Side-chain substitutions in a minibinder against ribonuclease VapC

The target is ribonuclease VapC from Sphingomonadaceae: MLDTNIIADLLSNSGSAESKWSRRSYDLAERSDVLVCNHIVLAEVAAGSDLPDDLLDDLDRLHVDVLPLTVEAALAGGRAFGDYRRRGGKRERVLPDFLIAGHAEALGAVLMTRDRRMARYFPDLTLITPETHP

The starting design is a 68-residue minibinder: MSEEYRRLRAEALEAMAEVVERGLVDEHVQPKIDYALRVVSQEAPLEEEQRVVGRIIEKIRQKIRENQ

Co-folded model of the target and the binder:
């Protein structure tokens, strides 16, 4: 599963180190694996896009299929967000991050992201990050 | 059950059976099998789920071809 920051990097013309890592990581995964994102990622990328009406065509060209958020994913994300709040977490705007990671966990998928902060709340989720896969 | 879905289910079961028989199931293939089995056990999976199963079938068949 691709996180929002990966798809944003793939759609940008940036030559940054972050975008280069995201492109390389995408190229390796696309050859051997099935690439998906969800409606939460779609919404976040669309909110930051100058051309949101083109987004589904762009994802199709990337061979990224969009899955709707499931009941299982919503519950997995919600449970982990509840744990975050019980541990003193105060940032309400991070619930989308928990829904993305919860969906990847519910699918048994690997989450590709530049942000490793979700690993603490999803111990069974395997991540592909710049730190784990330089 | 639509005709298109019935065909997809048959293809998925066939591809998964073959990759198992050839001993080609590893840590990368197993999650694809698990997902595909969950989808094809439904009466009427979402079209998006069926598309992902189609991609999984393609990747499984590619794994088999690369190991012939």
């Amino acid at each position: 599963m691709l996180d929002t920051n990966i798809i944003a990097d793939l759609l940008s013309n940036s030559g940054s180190a972050e975008s280069k890592w995201s492109r390389r990581s995408y190229d390796l995964a696309e050859r051997s694996d099935v690439l998906v994102c969800n409606h939460i990622v779609l919404a976040e990328v669309a909110a930051g896009s100058d051309l949101p009406d083109d987004l589904l065509d762009d994802l199709d060209r990337l061979h990224v299929d969009v899955l709707p958020l499931t009941v299982e994913a919503a519950l997995a994300g919600g449970r982990a967000f509840g744990d975050y709040r019980r541990r003193g977490g105060k940032r309400e705007r991070v619930l989308p991050d928990f829904l993305i990671a919860g969906h990847a966990e519910a699918l048994g998928a690997v989450l590709m992201t530049r942000d490793r902060r979700m690993a603490r709340y999803f111990p069974d989720l395997t991540l592909i990050t710049p730190e784990t896969h330089p | 059950m639509s005709e298109e879905y019935r065909r997809l289910r048959a293809e998925a079961l066939e591809a998964m059976a073959e990759v198992v028989e050839r001993g080609l199931v590893d840590e990368h293939v197993q999650p694809k099998i698990d997902y595909a089995l969950r989808v094809v056990s439904q009466e009427a999976p979402l079209e998006e789920e069926q598309r992902v199963v189609g991609r999984i079938i393609e990747k499984i068949r590619q794994k088999i071809r690369e190991n012939q």

The site combines a polar stretch, target E30 through D33, with a hydrophobic patch formed by target V34, V36, L67, P68 and L107. Binder helix 3 supplies most of the contacts: E48 rests on target P68, V52 sits against target V36, D65 and L67, R51 and R55 form salt bridges to target D65, and K59 and Q62 hydrogen-bond to the backbone of the polar stretch. Binder L46, in the preceding loop, also meets target P68. From binder helix 2, K32 pairs with target D33 and Y35 lies against target L107.

All structures and binding outcomes here are computational estimates, and none has been measured. Each step modifies the incumbent, the best design so far, and every substitution is in the binder.

Step 1 introduces E49Y, and the binder is predicted to bind the target far less readily. The original glutamate, early in helix 3, only grazes target L67. With tyrosine there the complex cannot be modelled with confidence, so there are no new contacts to explain the loss. The starting design stays.

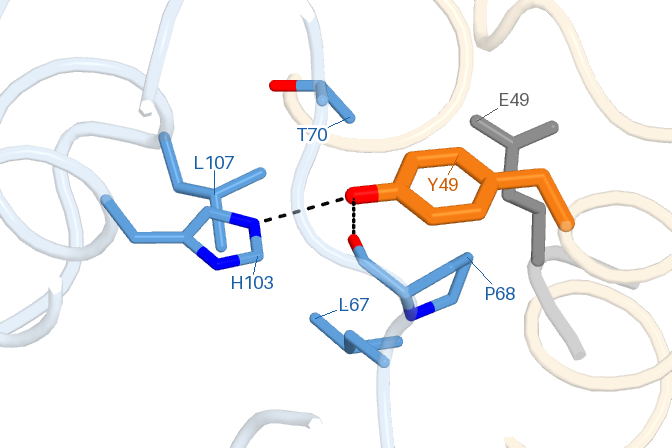
E49Y near target L67, P68, T70, H103 and L107, with the old side chain gray, the new one orange and the target's residues blue. These views use one predicted model apiece and draw its polar contacts as dashes; a bond that most other predictions lack is treated as absent in the text.

In step 2, L46V with R55N makes predicted binding much weaker. In the incumbent, binder L46 touches target P68, while binder R55 lies across target V34 and pairs with target D65. The variant has no reliable placement and is dropped. Both replacements are shorter and asparagine is uncharged, so lost reach and a lost salt bridge are plausible causes.

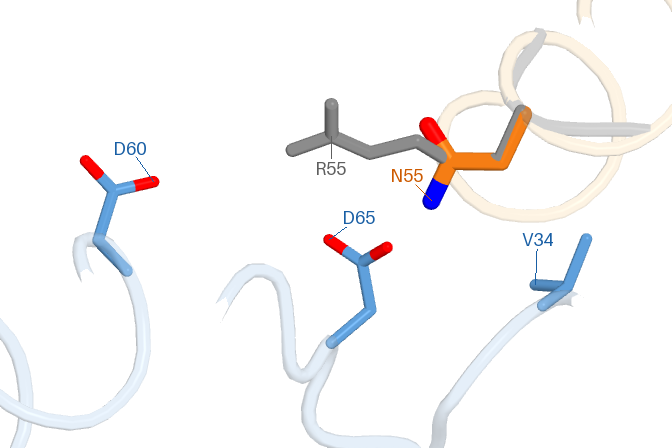
R55N, laid onto the earlier design's pose, with target V34, D60 and D65.

The E49D and Q62F variant of step 3 shows reduced binding in the model and is set aside. Aspartate brushes target L67 just as glutamate does. Farther along helix 3, phenylalanine gives up the glutamine's hydrogen bond to the backbone of target R31 and finds no lasting contact in return. That is the visible loss, although either substitution could contribute.

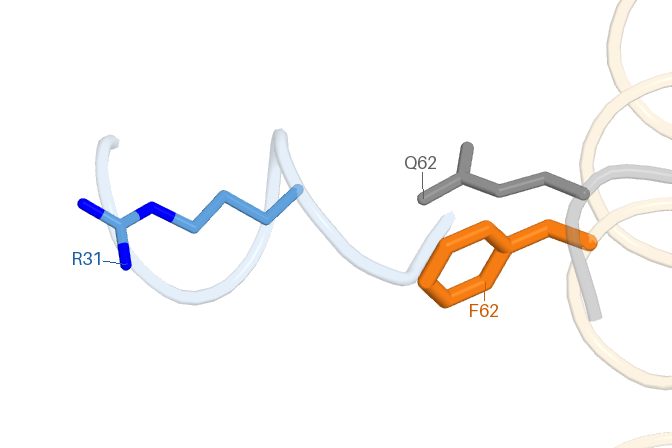
Q62F beside target R31.

In step 4, the computed affinity of the R51P and K59A variant comes out far behind the incumbent's. No dependable pose emerges. The substitutions remove the arginine that pairs with target D60 and D65 and the lysine that hydrogen-bonds to the backbone of target E30 and R31. Proline, which lacks a backbone amide hydrogen, may also disturb helix 3 at this position.

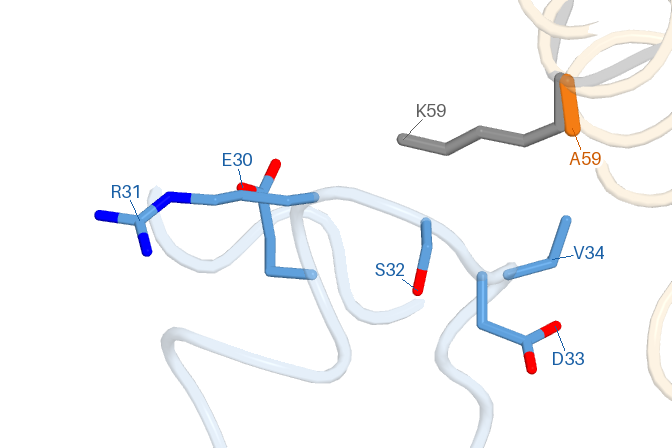
K59A, laid onto the earlier design's pose, with target E30 through V34.

Predicted binding under R38W, step 5, is impaired. The arginine on helix 2 makes only glancing contact with target A106 and L107, and tryptophan holds no steady contact at all. The bulky, rigid ring seems unable to use this edge of the site, so arginine stays.

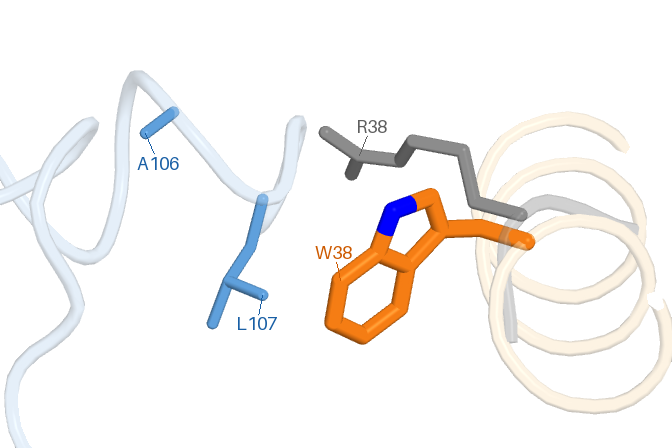
R38W beside target A106 and L107.

Step 6 brings Y35W and E48Q, and the binder is expected to bind far less readily. Tryptophan extends the tyrosine's contact with target L107 to V36 and L67, and binder R38 gains a hydrogen bond to the backbone of target L107. However, glutamine leaves target P68 and merely skims V66 and L67, while binder V52 loses target L67. The larger ring may be displacing existing packing, but the two substitutions cannot be separated, and neither is kept.

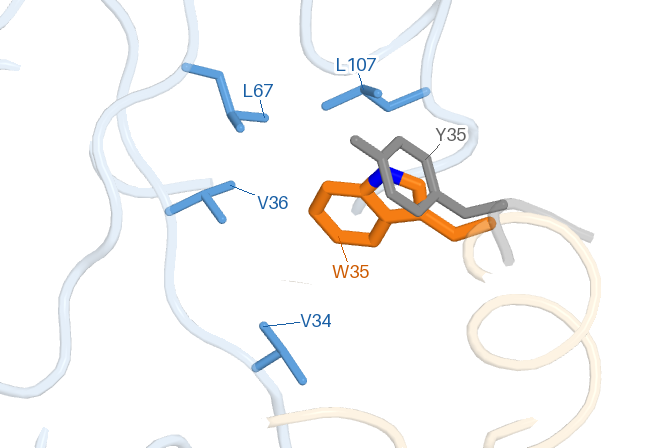
Y35W among target V34, V36, L67 and L107.

In step 7, E49Q with I56Y makes modelled binding much weaker. The original helix 3 residues touch the target lightly, the glutamate at L67 and the isoleucine at V34. The variant's placement is uncertain, and it is discarded. Tyrosine may be too large for the space beside target V34, though no contacts confirm this.

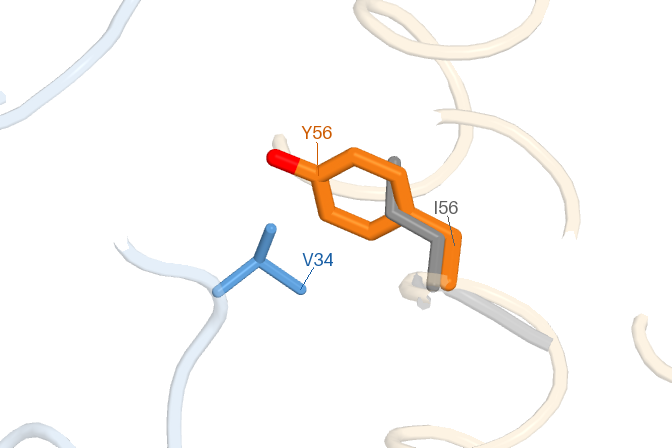
I56Y, laid onto the earlier design's pose, with target V34.

The E48P and E49Y variant of step 8 shows improved predicted binding and becomes the incumbent. Proline keeps the contact with target P68. Tyrosine, where glutamate hardly reaches target L67, now lies against target L67, P68 and T70 and hydrogen-bonds to target H103 and the P68 backbone. Binder K32 gains a hydrogen bond to the backbone of target S32, and binder I56 settles on target V34. Binder V52, K59 and Q62 lose their contacts with target L67, D33 and R31, respectively.

The same tyrosine does badly alone in step 1, so the proline makes the difference between those two variants. Proline suits the first turn of a helix, and it may hold the start of helix 3 in a shape that lets the ring fit.

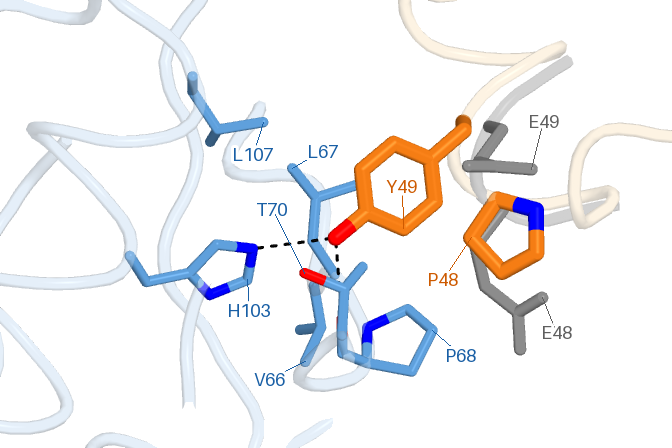
E48P and E49Y with target V66, L67, P68, T70, H103 and L107.

In step 9, the predicted affinity of the P48I, R51V and R55F variant falls far behind that of the incumbent. The binder cannot be placed reliably. It has lost the proline against target P68 and both arginines that pair with target D65. Hydrophobic side chains would leave that carboxylate without a partner, a likely cost, though no single substitution can be blamed.

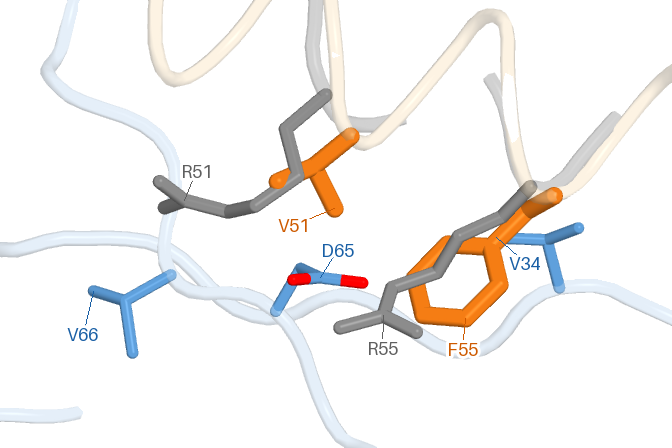
R51V and R55F, laid onto the earlier design's pose, with target V34, D65 and V66.

Computed binding under R51K, step 10, is impaired. Lysine keeps the salt bridge to target D65 and also packs against it, so the contacts do not explain the decline. Arginine's broad guanidinium group may offer better hydrogen-bond geometry than a single amine, and it is retained.

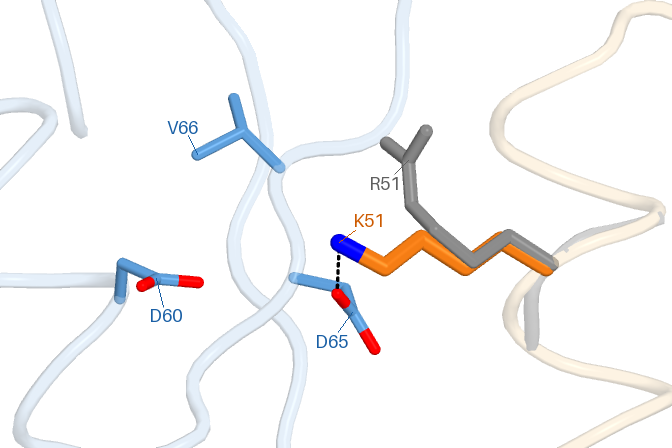
R51K with target D60, D65 and V66.

With Y49L and I56Q in step 11, the binder is predicted to bind far less readily, and the incumbent stands. No trustworthy pose is found. Leucine cannot supply the tyrosine's side-chain hydrogen bonding near target P68 and H103, and glutamine puts a polar amide where isoleucine meets target V34. Either change could account for the loss.

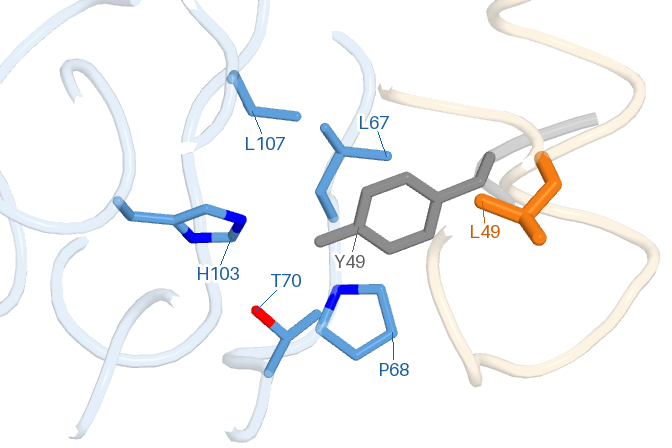
Y49L with target L67, P68, T70, H103 and L107.

In step 12, combining Y35F, Y49K and K59R makes expected binding much weaker. Phenylalanine keeps target L107 and adds V36 and A109, and arginine hydrogen-bonds to the backbone of target D33 as well as E30 and R31. Lysine, however, keeps none of binder Y49's contacts. The pose shifts, bringing binder Q42 to target T70 and H103 and binder P45 to target P68, while binder K32 stops packing against target D33. The new contacts apparently do not make up for the old arrangement, and nothing is carried forward.

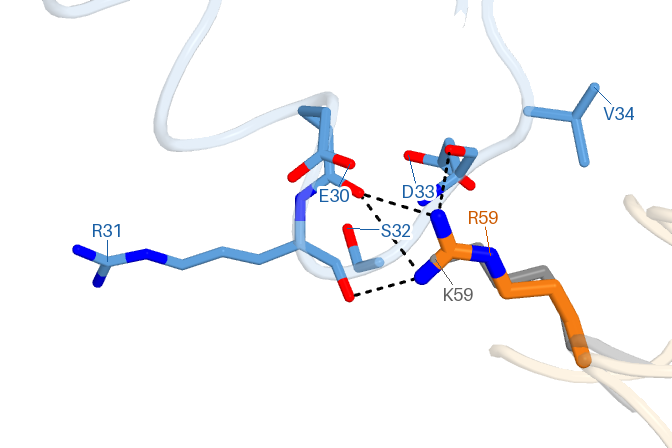
K59R with target E30 through V34.

The K32N, R38W and Y49E variant of step 13 shows reduced predicted binding and is also dropped. Asparagine loses the lysine's links to target S32 and D33. Tryptophan loses the hydrogen bonds that binder R38 makes in this incumbent to the backbone of target A106 and L107, and glutamate only grazes target L67. Binder V52 and K59 regain target L67 and D33, respectively, which seems small compensation for losses at all three positions.

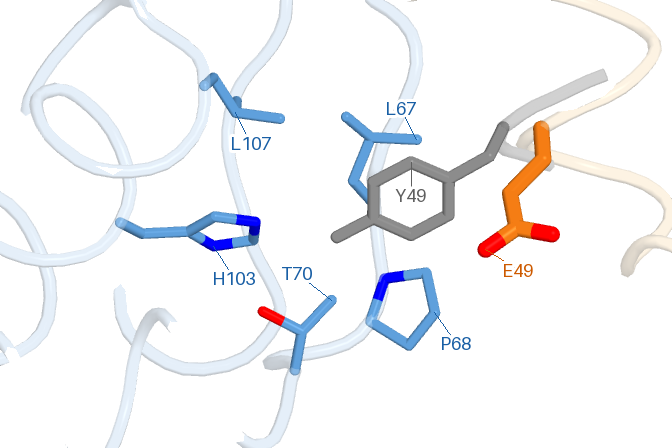
Y49E with target L67, P68, T70, H103 and L107.

In step 14, the modelled affinity of the K32M variant comes out ahead, making it the incumbent. Methionine gives up the salt bridge to target D33 and the hydrogen bond to the S32 backbone, and only brushes target S32 and V34. Meanwhile binder H28, in a loop, comes to rest on target S32 and D33. An exposed salt bridge often contributes little because water competes for both charges, and replacing the lysine may give the histidine room to approach.

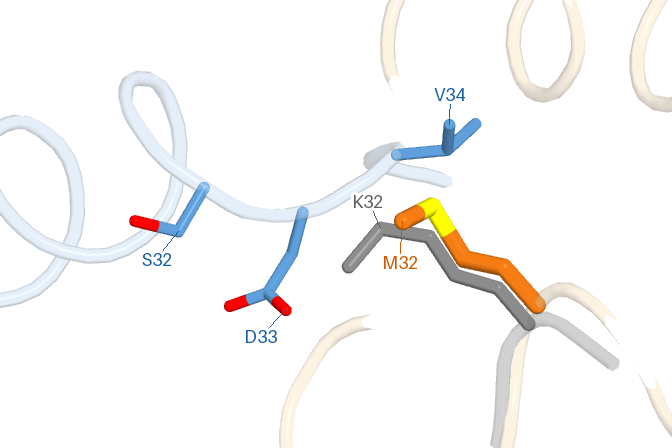
K32M with target S32, D33 and V34.

Predicted binding under V40I, Y49E and Q50R, step 15, is roughly preserved, and the incumbent stays. Binder positions 40 and 50 have no stable target contact before or after. Glutamate trades the tyrosine's whole network for a light touch on target L67, while new salt bridges join binder R55 to target D60 and binder K59 to target E30. These may offset the loss, and in this combination the tyrosine is dispensable.

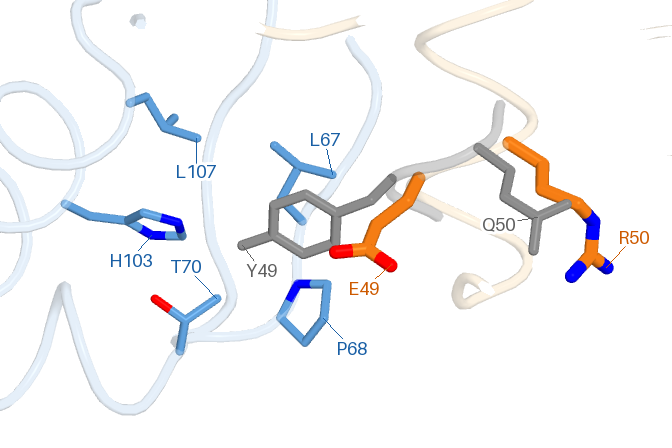
Y49E and Q50R with target L67, P68, T70, H103 and L107.

Step 16 introduces E4A, R38L and E47P, and the binder is now predicted to bind more readily. All three are carried forward. Leucine replaces the arginine's hydrogen bonds to the backbone of target A106 and L107 with packing against L107, a hydrophobic match that tryptophan does not achieve. Binder positions 4, in helix 1, and 47, at the start of helix 3, make no steady target contact in either form. Alanine and proline there might stabilize their helices, so the gain cannot be assigned to leucine alone.

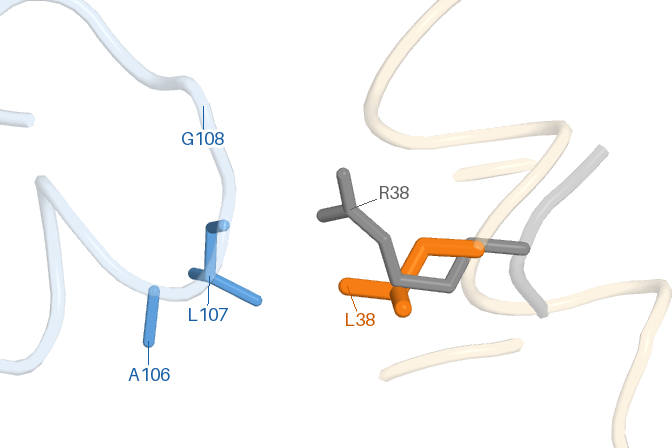
R38L with target A106, L107 and G108.

In step 17, H28Y with P48V makes computed binding much weaker, and both are rejected. In the incumbent, the histidine lies against target S32 and D33 and hydrogen-bonds to the latter, while the proline meets target P68. The variant has no well-defined pose. It alters both ends of the interface at once, and either the larger ring or the missing proline could be responsible.

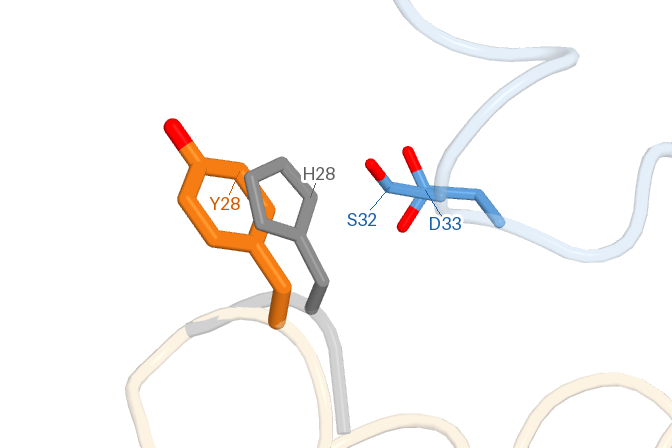
H28Y, laid onto the earlier design's pose, with target S32 and D33.

The P48E variant of step 18 shows greatly reduced binding in the prediction. Restoring the original glutamate opposite target P68 leaves no reliable pose, so proline stays. As in step 1, binder E48 alongside Y49 fares badly. Since glutamate can touch target P68 in the starting design, the proline's value probably lies in shaping the backbone as well as in that contact.

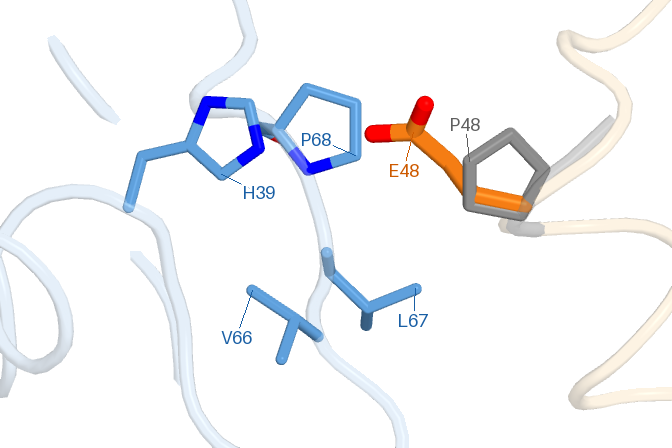
P48E, laid onto the earlier design's pose, with target H39, V66, L67 and P68.

In step 19, the expected affinity of the K59F variant comes out behind the incumbent's. Lysine hydrogen-bonds to the backbone of target E30 and R31 and leans on target V34, whereas phenylalanine only rests against target S32. Binder M32 gains contact with target D33, and binder L46 with target P68. The backbone carbonyls at the end of this target helix probably prefer a positively charged hydrogen-bond donor to a ring.

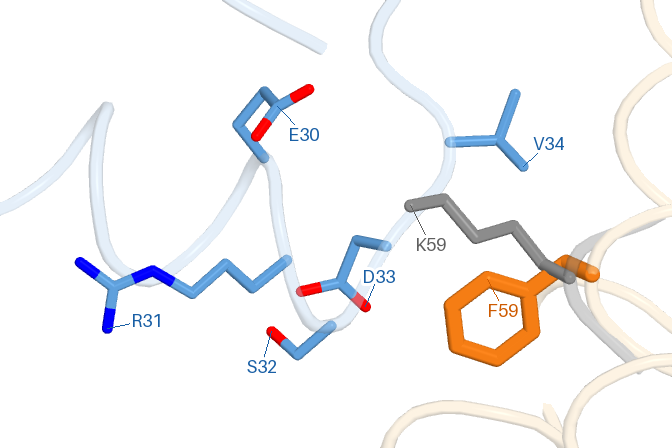
K59F with target E30 through V34.

The best design overall is the step 16 incumbent, carrying E4A, K32M, R38L, E47P, E48P and E49Y. Its interface is modelled with confidence, and its predicted binding is far better than that of the starting design.

Its sequence is: MSEAYRRLRAEALEAMAEVVERGLVDEHVQPMIDYALLVVSQEAPLPPYQRVVGRIIEKIRQKIRENQ

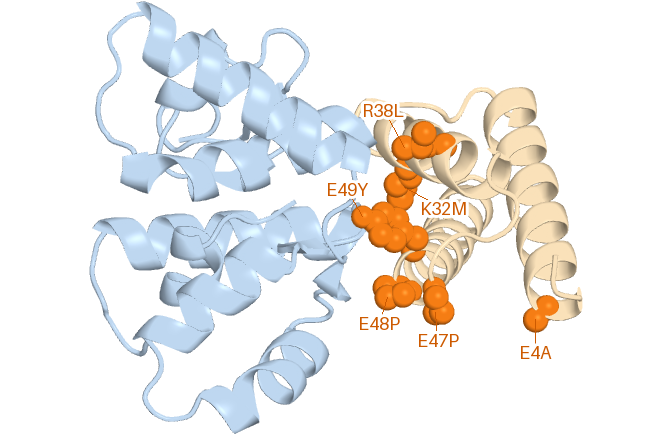
The whole final complex, with the target pale blue, the binder pale orange and the side chains that differ from the start as orange spheres.

The predictions favor a binder whose helix 3 carries the interface. Proline at binder position 48, against target P68, has the clearest support when tyrosine occupies position 49. That tyrosine combines packing on target L67, P68 and T70 with a hydrogen bond to target H103, although one variant with other substitutions holds level without it. Farther along the binder, the favored side chains are arginines at 51 and 55 for target D65, compact hydrophobic residues at 52 and 56 for target V36 and V34, and lysine at 59 for the backbone of target E30 and R31. Beside that helix, binder Y35 and L38 cover target L107, and methionine is preferred to lysine at binder position 32, with binder H28 meeting target S32 and D33.

Among single substitutions in the binder, the predictions disfavor pairing E48 with Y49, tryptophan at 38, lysine at 51 and phenylalanine at 59. Less certainly, because they appear only in combinations, they also argue against removing the charges that face target D65, placing proline at binder position 51, and enlarging the side chains at binder positions 28, 35 and 56.